Some target surfaces ask for two kinds of chemistry at once, and this one does. The target is a DUF4351 domain-containing protein from Nostocaceae, and the patch in question is mostly helical. On one side sit acidic residues, Asp47, Glu50 and Asp54, which favor positive charge and hydrogen bonds. Close by are Trp64 and Val68, which favor greasy, well-shaped side chains. A binder has to satisfy both without spoiling either.

Target sequence: MKEEGREQGQIGEAINLTIRLLTRKFGDIGEEKRSLICGLLLSVVQDLSEALLDFNNVHDLQVWLNNVKS

The binder is a nanobody, a single antibody domain that makes contact mainly through three loops, CDR1 to CDR3. Its residues are numbered sequentially along the chain shown, not by an antibody scheme.

Starting nanobody: QVQLQESGGGLVQAGGSLRLSCAASGSPVSRNYVGWYRQAPGKEREFVATILRRGTTIYADSVKGRFTISRDNAKNTVYLQMNSLKPEDTAVYYCAVLRTGPVGTVDNVAYWGQGTQVTVSS

Predicted complex (target, then binder):
Amino acid sequence: MKEEGREQGQIGEAINLTIRLLTRKFGDIGEEKRSLICGLLLSVVQDLSEALLDFNNVHDLQVWLNNVKS
Amino acid sequence: QVQLQESGGGLVQAGGSLRLSCAASGSPVSRNYVGWYRQAPGKEREFVATILRRGTTIYADSVKGRFTISRDNAKNTVYLQMNSLKPEDTAVYYCAVLRTGPVGTVDNVAYWGQGTQVTVSS
């Protein structure tokens, strides 16, 4: 259905942008964290993209990912 | 600019449940990061739960599986459903608006409510 295909494309774009921002901020975040981010729902990735503005280090990302309920 | 009013606190026996409410005015809860913090006697205020703008929920480890945060955008209200309450959950519970997503500190809080007392008896 059209909305499902659009959502899949939006998820892919949101994931890619979020990983690029995290990589620019902290350098390589590692495969484990990339894999976790790739499994997030669109709305959760969009919330992550805002939350990362307040991360001070990669540990903050790990804590955020551990505590999220999607 | 944002006003927060908590309600629903009280005395409850261990194993019981309470639902806290946080009615907001001045800004929609759906456009904000709204959360709950608590302060037990002699302890620092600690993070409990938050709901982010797009609905992502985040919980402290100590309450995962027992507490559920939710919101009703039509009533501009955020709820904290607290189940399986323990005496160590005894605290003043504060509703808060955070400046950004939570990182587990009080320094990210933009606005505090007045607090509501929750007392869990053994």

In the starting model, CDR2 does most of the work. The binder's Arg53 and Arg54 form salt bridges with the target's Glu50, while its Leu52, Thr56 and Ile58 cover Asp47, Trp64, Asn67 and Val68. Tyr33 in CDR1 hydrogen-bonds to Glu50, and Thr100 in CDR3 does the same with Asp54. All of this is computed: structures and effects alike come from how a structure prediction model rates the interface, and no experiment has confirmed them. Each round edits the current lead, and only an edit that improves it is kept.

Can a large aromatic ring replace a small threonine in the middle of CDR2? The edit is T56Y. In the lead, the binder's Thr56 hydrogen-bonds to the target's Asp47 through both side chain and backbone, and rests against Asp47 and Val68. With tyrosine there, the modelled interface deteriorates, and the edit is dropped. The model gives no trustworthy placement for the new ring, so its contacts can't be read. Tyrosine is much bulkier than threonine, and that size may be hard to fit here.

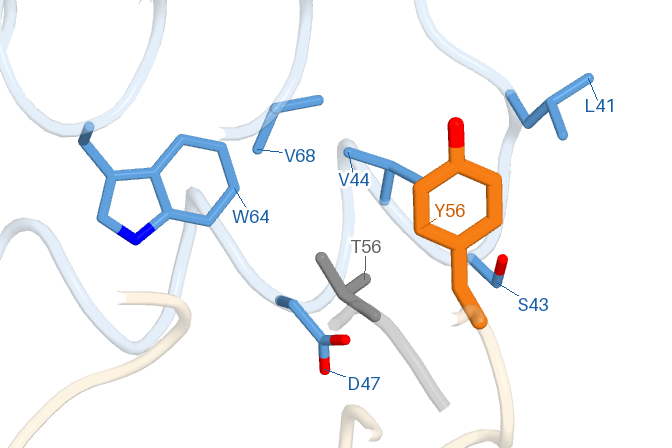
T56Y in close-up, with the old side chain gray, the new one orange and the target's residues, including Asp47, Trp64 and Val68, blue. Here and below, any dashes link polar atoms that lie close in one sampled model; some don't hold up in repeat predictions, and the text doesn't count them.

What if the greasy contact gets bigger while the polar one turns acidic? This round pairs L52F with T56E. The binder's Leu52 sits against the target's Asp47 and Trp64, and Thr56 holds its hydrogen bonds to Asp47. The modelled interface deteriorates sharply, and the lead stands. Neither new side chain is placed reliably. A negative glutamate facing a negative aspartate is a likely problem, but the edits came together, so the blame can't be divided.

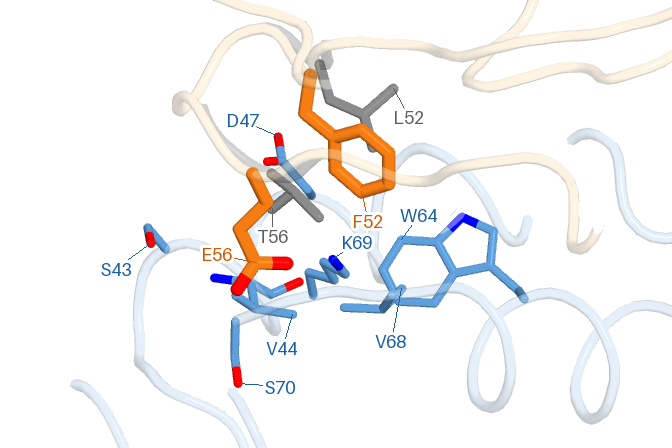
L52F and T56E laid onto the earlier design's pose, near the target's Asp47, Trp64 and Val68.

Could a residue at the edge of the contact be made to do more? The binder's Thr57 only grazes the target's Val68 and Lys69, and T57W offers a far larger surface. The modelled interface deteriorates, so Thr57 stays. The tryptophan has no dependable position in the model, and the contacts don't explain the loss. Its bulk may simply be awkward to accommodate.

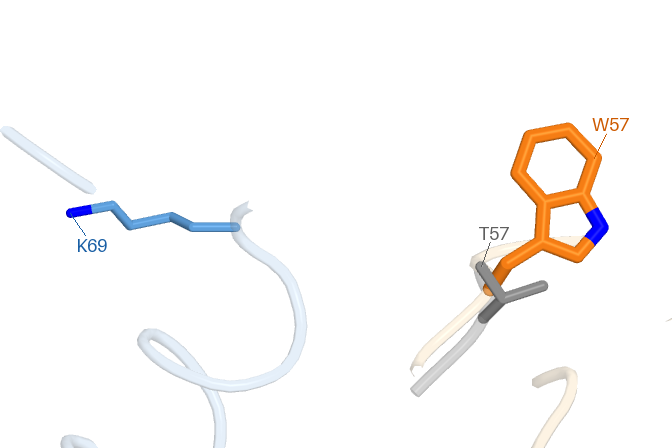
T57W in close-up, with the target's Lys69.

How much does the shape of a greasy side chain matter, if its size and polarity hardly change? L52I tests this at the binder's Leu52, which packs on the target's Asp47 and Trp64. The modelled interface deteriorates, and leucine is retained. No clear pose emerges for the isoleucine. Since the two residues are equally oily and have the same number of atoms, the difference probably lies in where the side chain branches.

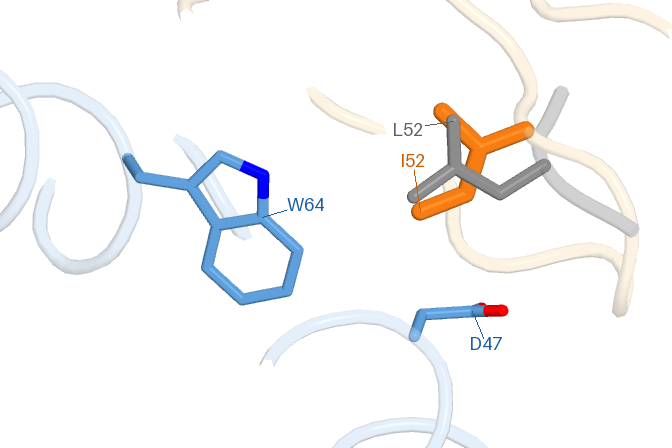
L52I in close-up, beside the target's Asp47 and Trp64.

Does an aromatic ring suit the greasy side of the patch? The binder's Ile58 lies against the target's Trp64, Asn67 and Val68, and the edit is I58F. Here the modelled interface improves, and Phe58 joins the current lead. The new side chain touches the same three residues as the old one. The gain may come from the larger, flat ring covering more of Trp64 and Val68.

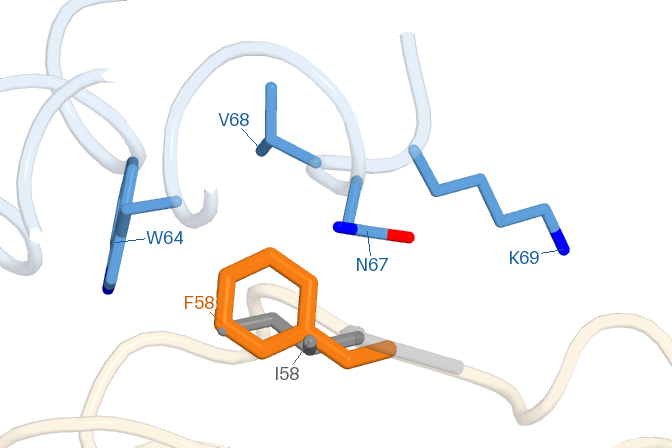
I58F in close-up, with the target's Trp64, Asn67 and Val68.

What does a charge do where the leucine sits? L52D swaps the binder's Leu52, still packed on the target's Asp47 and Trp64, for a short acid. The modelled interface deteriorates sharply, and the edit is discarded. The aspartate isn't confidently positioned. The likely reason is twofold: it gives up an oily surface beside Trp64 and brings negative charge near Asp47, which is negative too.

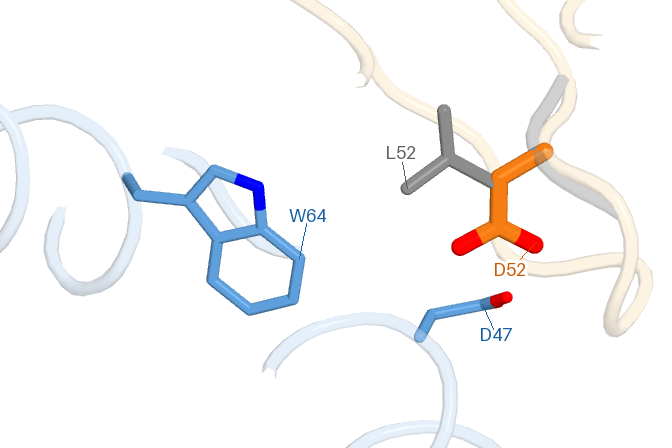
L52D laid onto the earlier design's pose, near the target's Asp47 and Trp64.

Can position 56 do without its hydrogen bonds? The edit is T56P. The binder's Thr56 still bonds to the target's Asp47 through side chain and backbone, and packs on it as well. With proline, the modelled interface deteriorates sharply, so threonine remains. The model is unsure where the proline goes. Proline has no hydroxyl group and stiffens the backbone, which plausibly puts both kinds of hydrogen bond at risk.

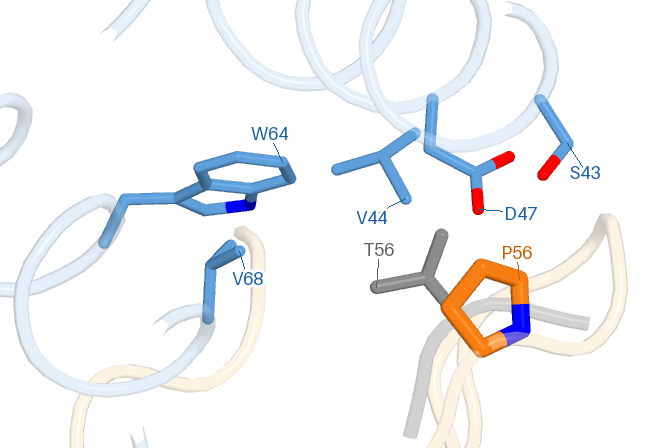
T56P in close-up, with the target's Asp47, Trp64 and Val68.

Would two aromatic residues side by side serve CDR2 better than an arginine and a threonine? This round combines R54W and T56Y. The binder's Arg54 packs on the target's Ser43, Gln46 and Asp47, hydrogen-bonds to Gln46, makes a backbone hydrogen bond to Asp47 and forms a salt bridge with Glu50. Thr56 keeps its bonds to Asp47. The modelled interface deteriorates sharply, and both edits go. Neither ring has a settled place. T56Y was already unfavorable alone, so this result says little about tryptophan at 54.

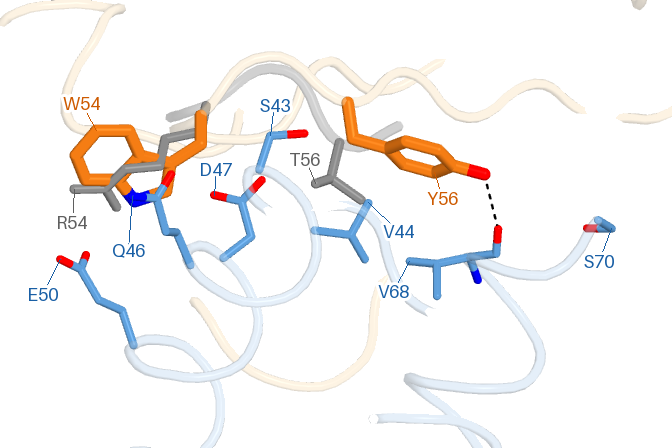
R54W and T56Y in close-up, around the target's Gln46, Asp47 and Glu50.

Is the proline in CDR3 helping, or holding the loop back? The binder's Pro102 packs on the target's Asp54, and P102A trims it to a small methyl group. The modelled interface improves, and Ala102 is carried forward. The alanine itself makes only slight contact with Trp64, but its neighbors do more: Gly101 gains a backbone hydrogen bond to Trp64, and Val103 now packs on Trp64 and Asn67. Losing proline's rigid ring may let the loop settle closer.

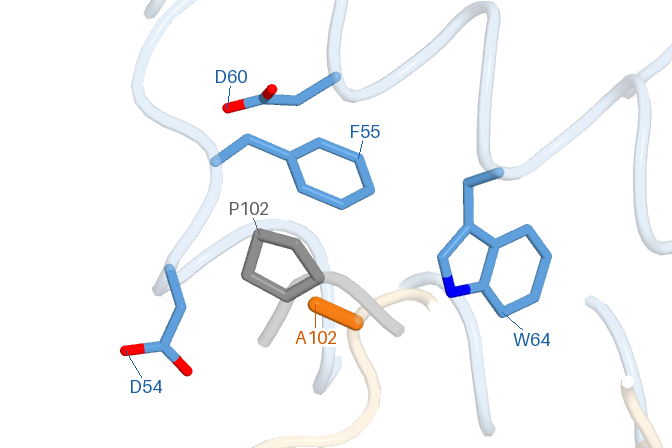
P102A in close-up, with the target's Asp54, Phe55 and Trp64.

With acids nearby, would a lysine at 56 help, even with an aspartate beside it? The edits are G55D and T56K. The binder's Gly55 has only a marginal contact with the target's Asp47, while Thr56 bonds to Asp47 and packs on both Asp47 and Trp64. The modelled interface deteriorates sharply, and the lead is unchanged. Both new side chains lack a reliable pose. Asp55 may repel Asp47, but the pair doesn't show which edit does the damage.

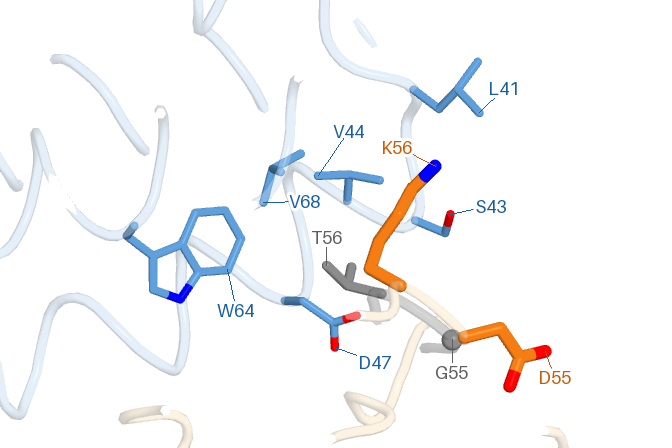
G55D and T56K laid onto the earlier design's pose, near the target's Asp47, Trp64 and Val68.

Does a threonine's hydroxyl matter in CDR3? T100V is a clean test, because valine has nearly the same shape without the polar group. The binder's Thr100 packs on the target's Asp54 in the current lead. The modelled interface deteriorates sharply, and threonine is kept. Valine still packs on Asp54, but Val103 no longer packs on Trp64. An oily side chain is probably a poorer neighbor for a charged aspartate than a polar one.

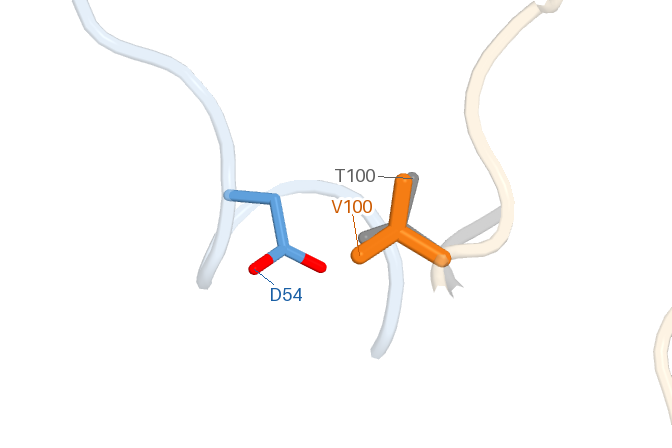
T100V in close-up, beside the target's Asp54.

Can asparagine, small and polar, stand in for threonine at 56? T56N is tried together with Y59H. The binder's Thr56 has its hydrogen bonds to the target's Asp47 and packing on Asp47 and Trp64, while Tyr59 just meets Asn67. The modelled interface deteriorates sharply, and neither edit survives. The new residues aren't placed with confidence, so the contacts give no explanation, and the two effects can't be separated.

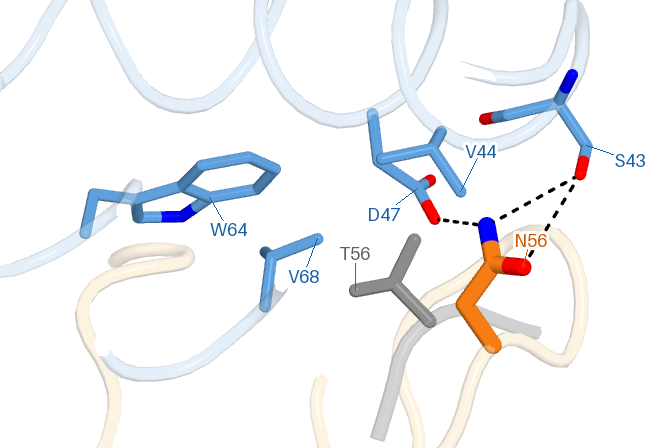
T56N in close-up, with the target's Asp47, Trp64 and Val68.

Is the charge on Arg54 essential? R54L removes it. The binder's Arg54 has a salt bridge with the target's Glu50, a hydrogen bond to Gln46, a backbone hydrogen bond to Asp47, and packing on Ser43, Gln46 and Asp47. The modelled interface holds steady, which isn't enough to replace the lead. Leucine loses the salt bridge and the Gln46 bond, yet keeps the packing and the backbone bond. Those remaining contacts may account for much of this position's predicted value.

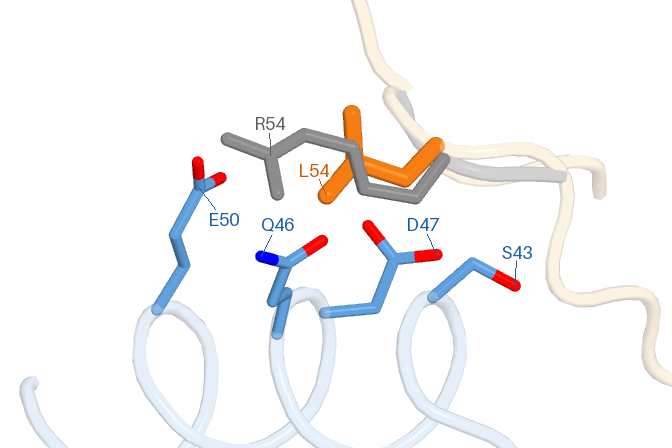
R54L in close-up, with the target's Ser43, Gln46, Asp47 and Glu50.

If the charge can go, would an aromatic ring use the space better? R54Y starts from the same arginine, with the same contacts to the target's Ser43, Gln46, Asp47 and Glu50. This time the modelled interface improves, and Tyr54 enters the lead. Like leucine, tyrosine keeps the packing and the backbone bond to Asp47 but not the salt bridge. In addition, the binder's Arg53 gains a backbone hydrogen bond to Asp47. A broad ring that is also partly polar seems to suit this mixed surface.

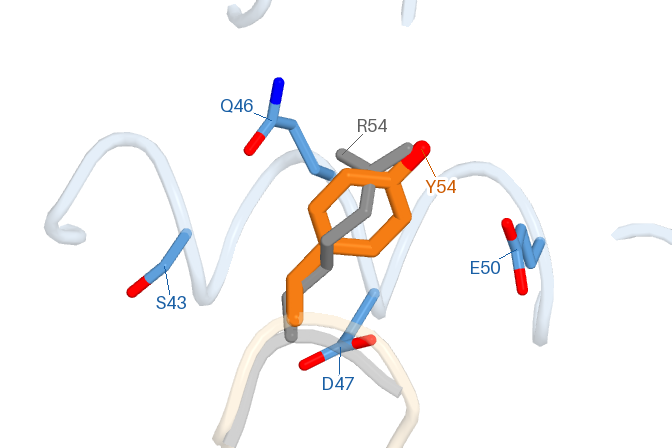
R54Y in close-up, with the target's Ser43, Gln46, Asp47 and Glu50.

Does the verdict on Thr100 change now that CDR2 is different? T100V returns, again replacing a binder threonine that packs on the target's Asp54. The modelled interface deteriorates, though less severely than before, and Thr100 stays. Valine once more packs on Asp54, while Gly101 loses its backbone hydrogen bond to Trp64 and Val103 its packing on Asn67. The earlier inference still fits: a polar side chain is better matched to Asp54.

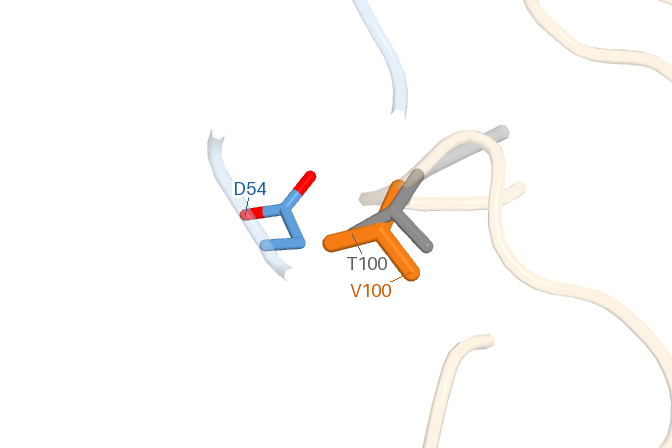
T100V in close-up on the newer lead, beside the target's Asp54.

Could position 52 take a positive charge, given the acid next to it? L52R puts arginine where the binder's Leu52 packs on the target's Asp47 and Trp64. The modelled interface deteriorates sharply, and the edit is rejected. Arginine does reach the same two residues, but in CDR3 the Gly101 bond to Trp64 and the Val103 packing on Asn67 disappear. Opposite charge near Asp47 evidently doesn't make up for what is lost, perhaps because a long, charged chain disturbs the fit.

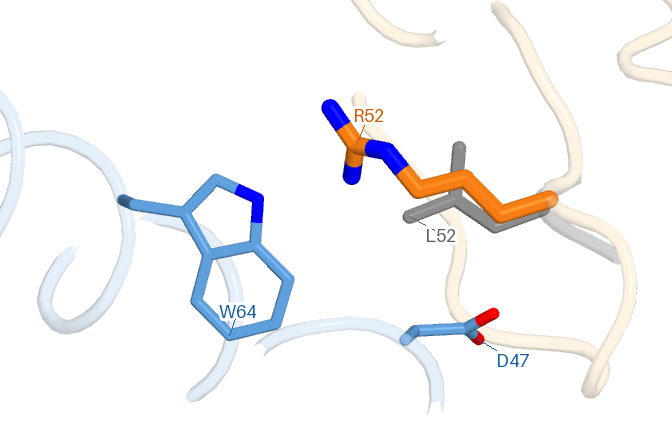
L52R in close-up, beside the target's Asp47 and Trp64.

What if the tip of CDR3 is rebuilt at two neighboring positions? The edits are V103S and G104F. The binder's Val103 packs on the target's Trp64 and Asn67, while Gly104 has no steady contact. The modelled interface improves, and both edits are adopted. Oddly, neither Ser103 nor Phe104 holds a steady contact with the target. The gains are elsewhere in the binder: Thr56 packs on Val44, Thr100 hydrogen-bonds to Asp54, and Ala102 packs on Ala51. The loop may have shifted as a whole, but the pair can't be split.

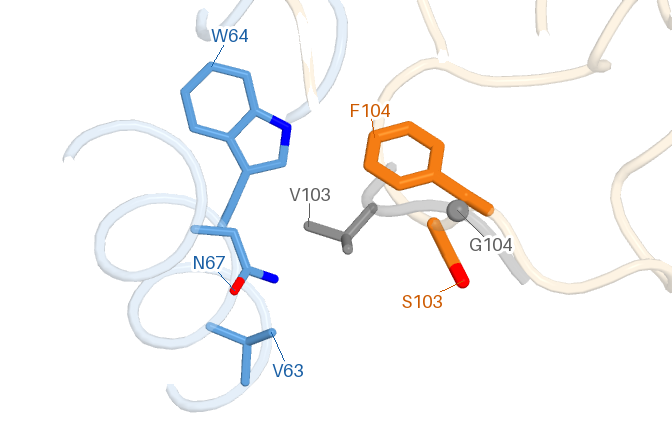
V103S and G104F in close-up, with the target's Val63, Trp64 and Asn67.

The best design overall is therefore the one carrying I58F, P102A, R54Y, V103S and G104F, and its modelled interface is far better than the starting one.

Final nanobody: QVQLQESGGGLVQAGGSLRLSCAASGSPVSRNYVGWYRQAPGKEREFVATILRYGTTFYADSVKGRFTISRDNAKNTVYLQMNSLKPEDTAVYYCAVLRTGASFTVDNVAYWGQGTQVTVSS

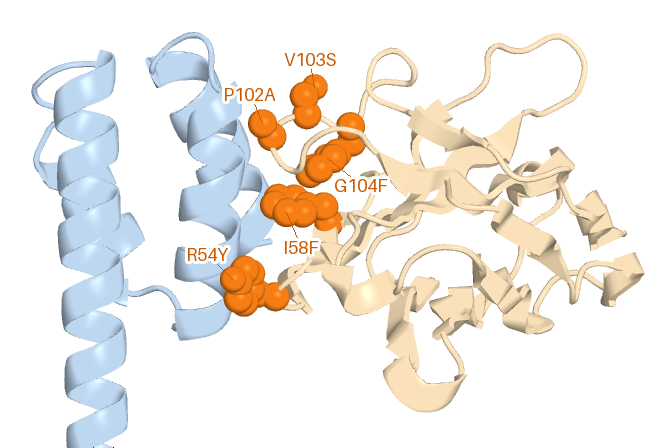
The whole final complex, with the target pale blue, the binder pale orange and the side chains that differ from the start shown as orange spheres.

What does this target want from a binder? The predictions favor a CDR2 that grips Asp47 while covering the greasy surface beside it. Position 56 wants threonine: tyrosine and proline each fail alone, and glutamate, lysine and asparagine fail in pairs, where the blame is shared. Position 52 wants leucine, since isoleucine, aspartate and arginine all do worse by themselves. Position 58 favors phenylalanine over isoleucine against Trp64, Asn67 and Val68. At 54, tyrosine is preferred, and leucine matches arginine, so packing seems to count for more than charge there. Tryptophan at 54 remains unresolved.

In CDR3, Thr100 belongs beside Asp54, and valine loses out both times. Alanine beats proline at 102, while serine and phenylalanine at 103 and 104 are supported only as a pair. Arg53 and Tyr33, which both engage Glu50 in the final model, were never varied, so their importance is inferred from contacts alone.

The main things to avoid are an acid at 52, close to Asp47, and bulk at 56 or 57. Acids at 55 and 56 look risky too, though they were tried only in combination. Aromatic rings are predicted to help at 54 and 58, but not everywhere in the loop.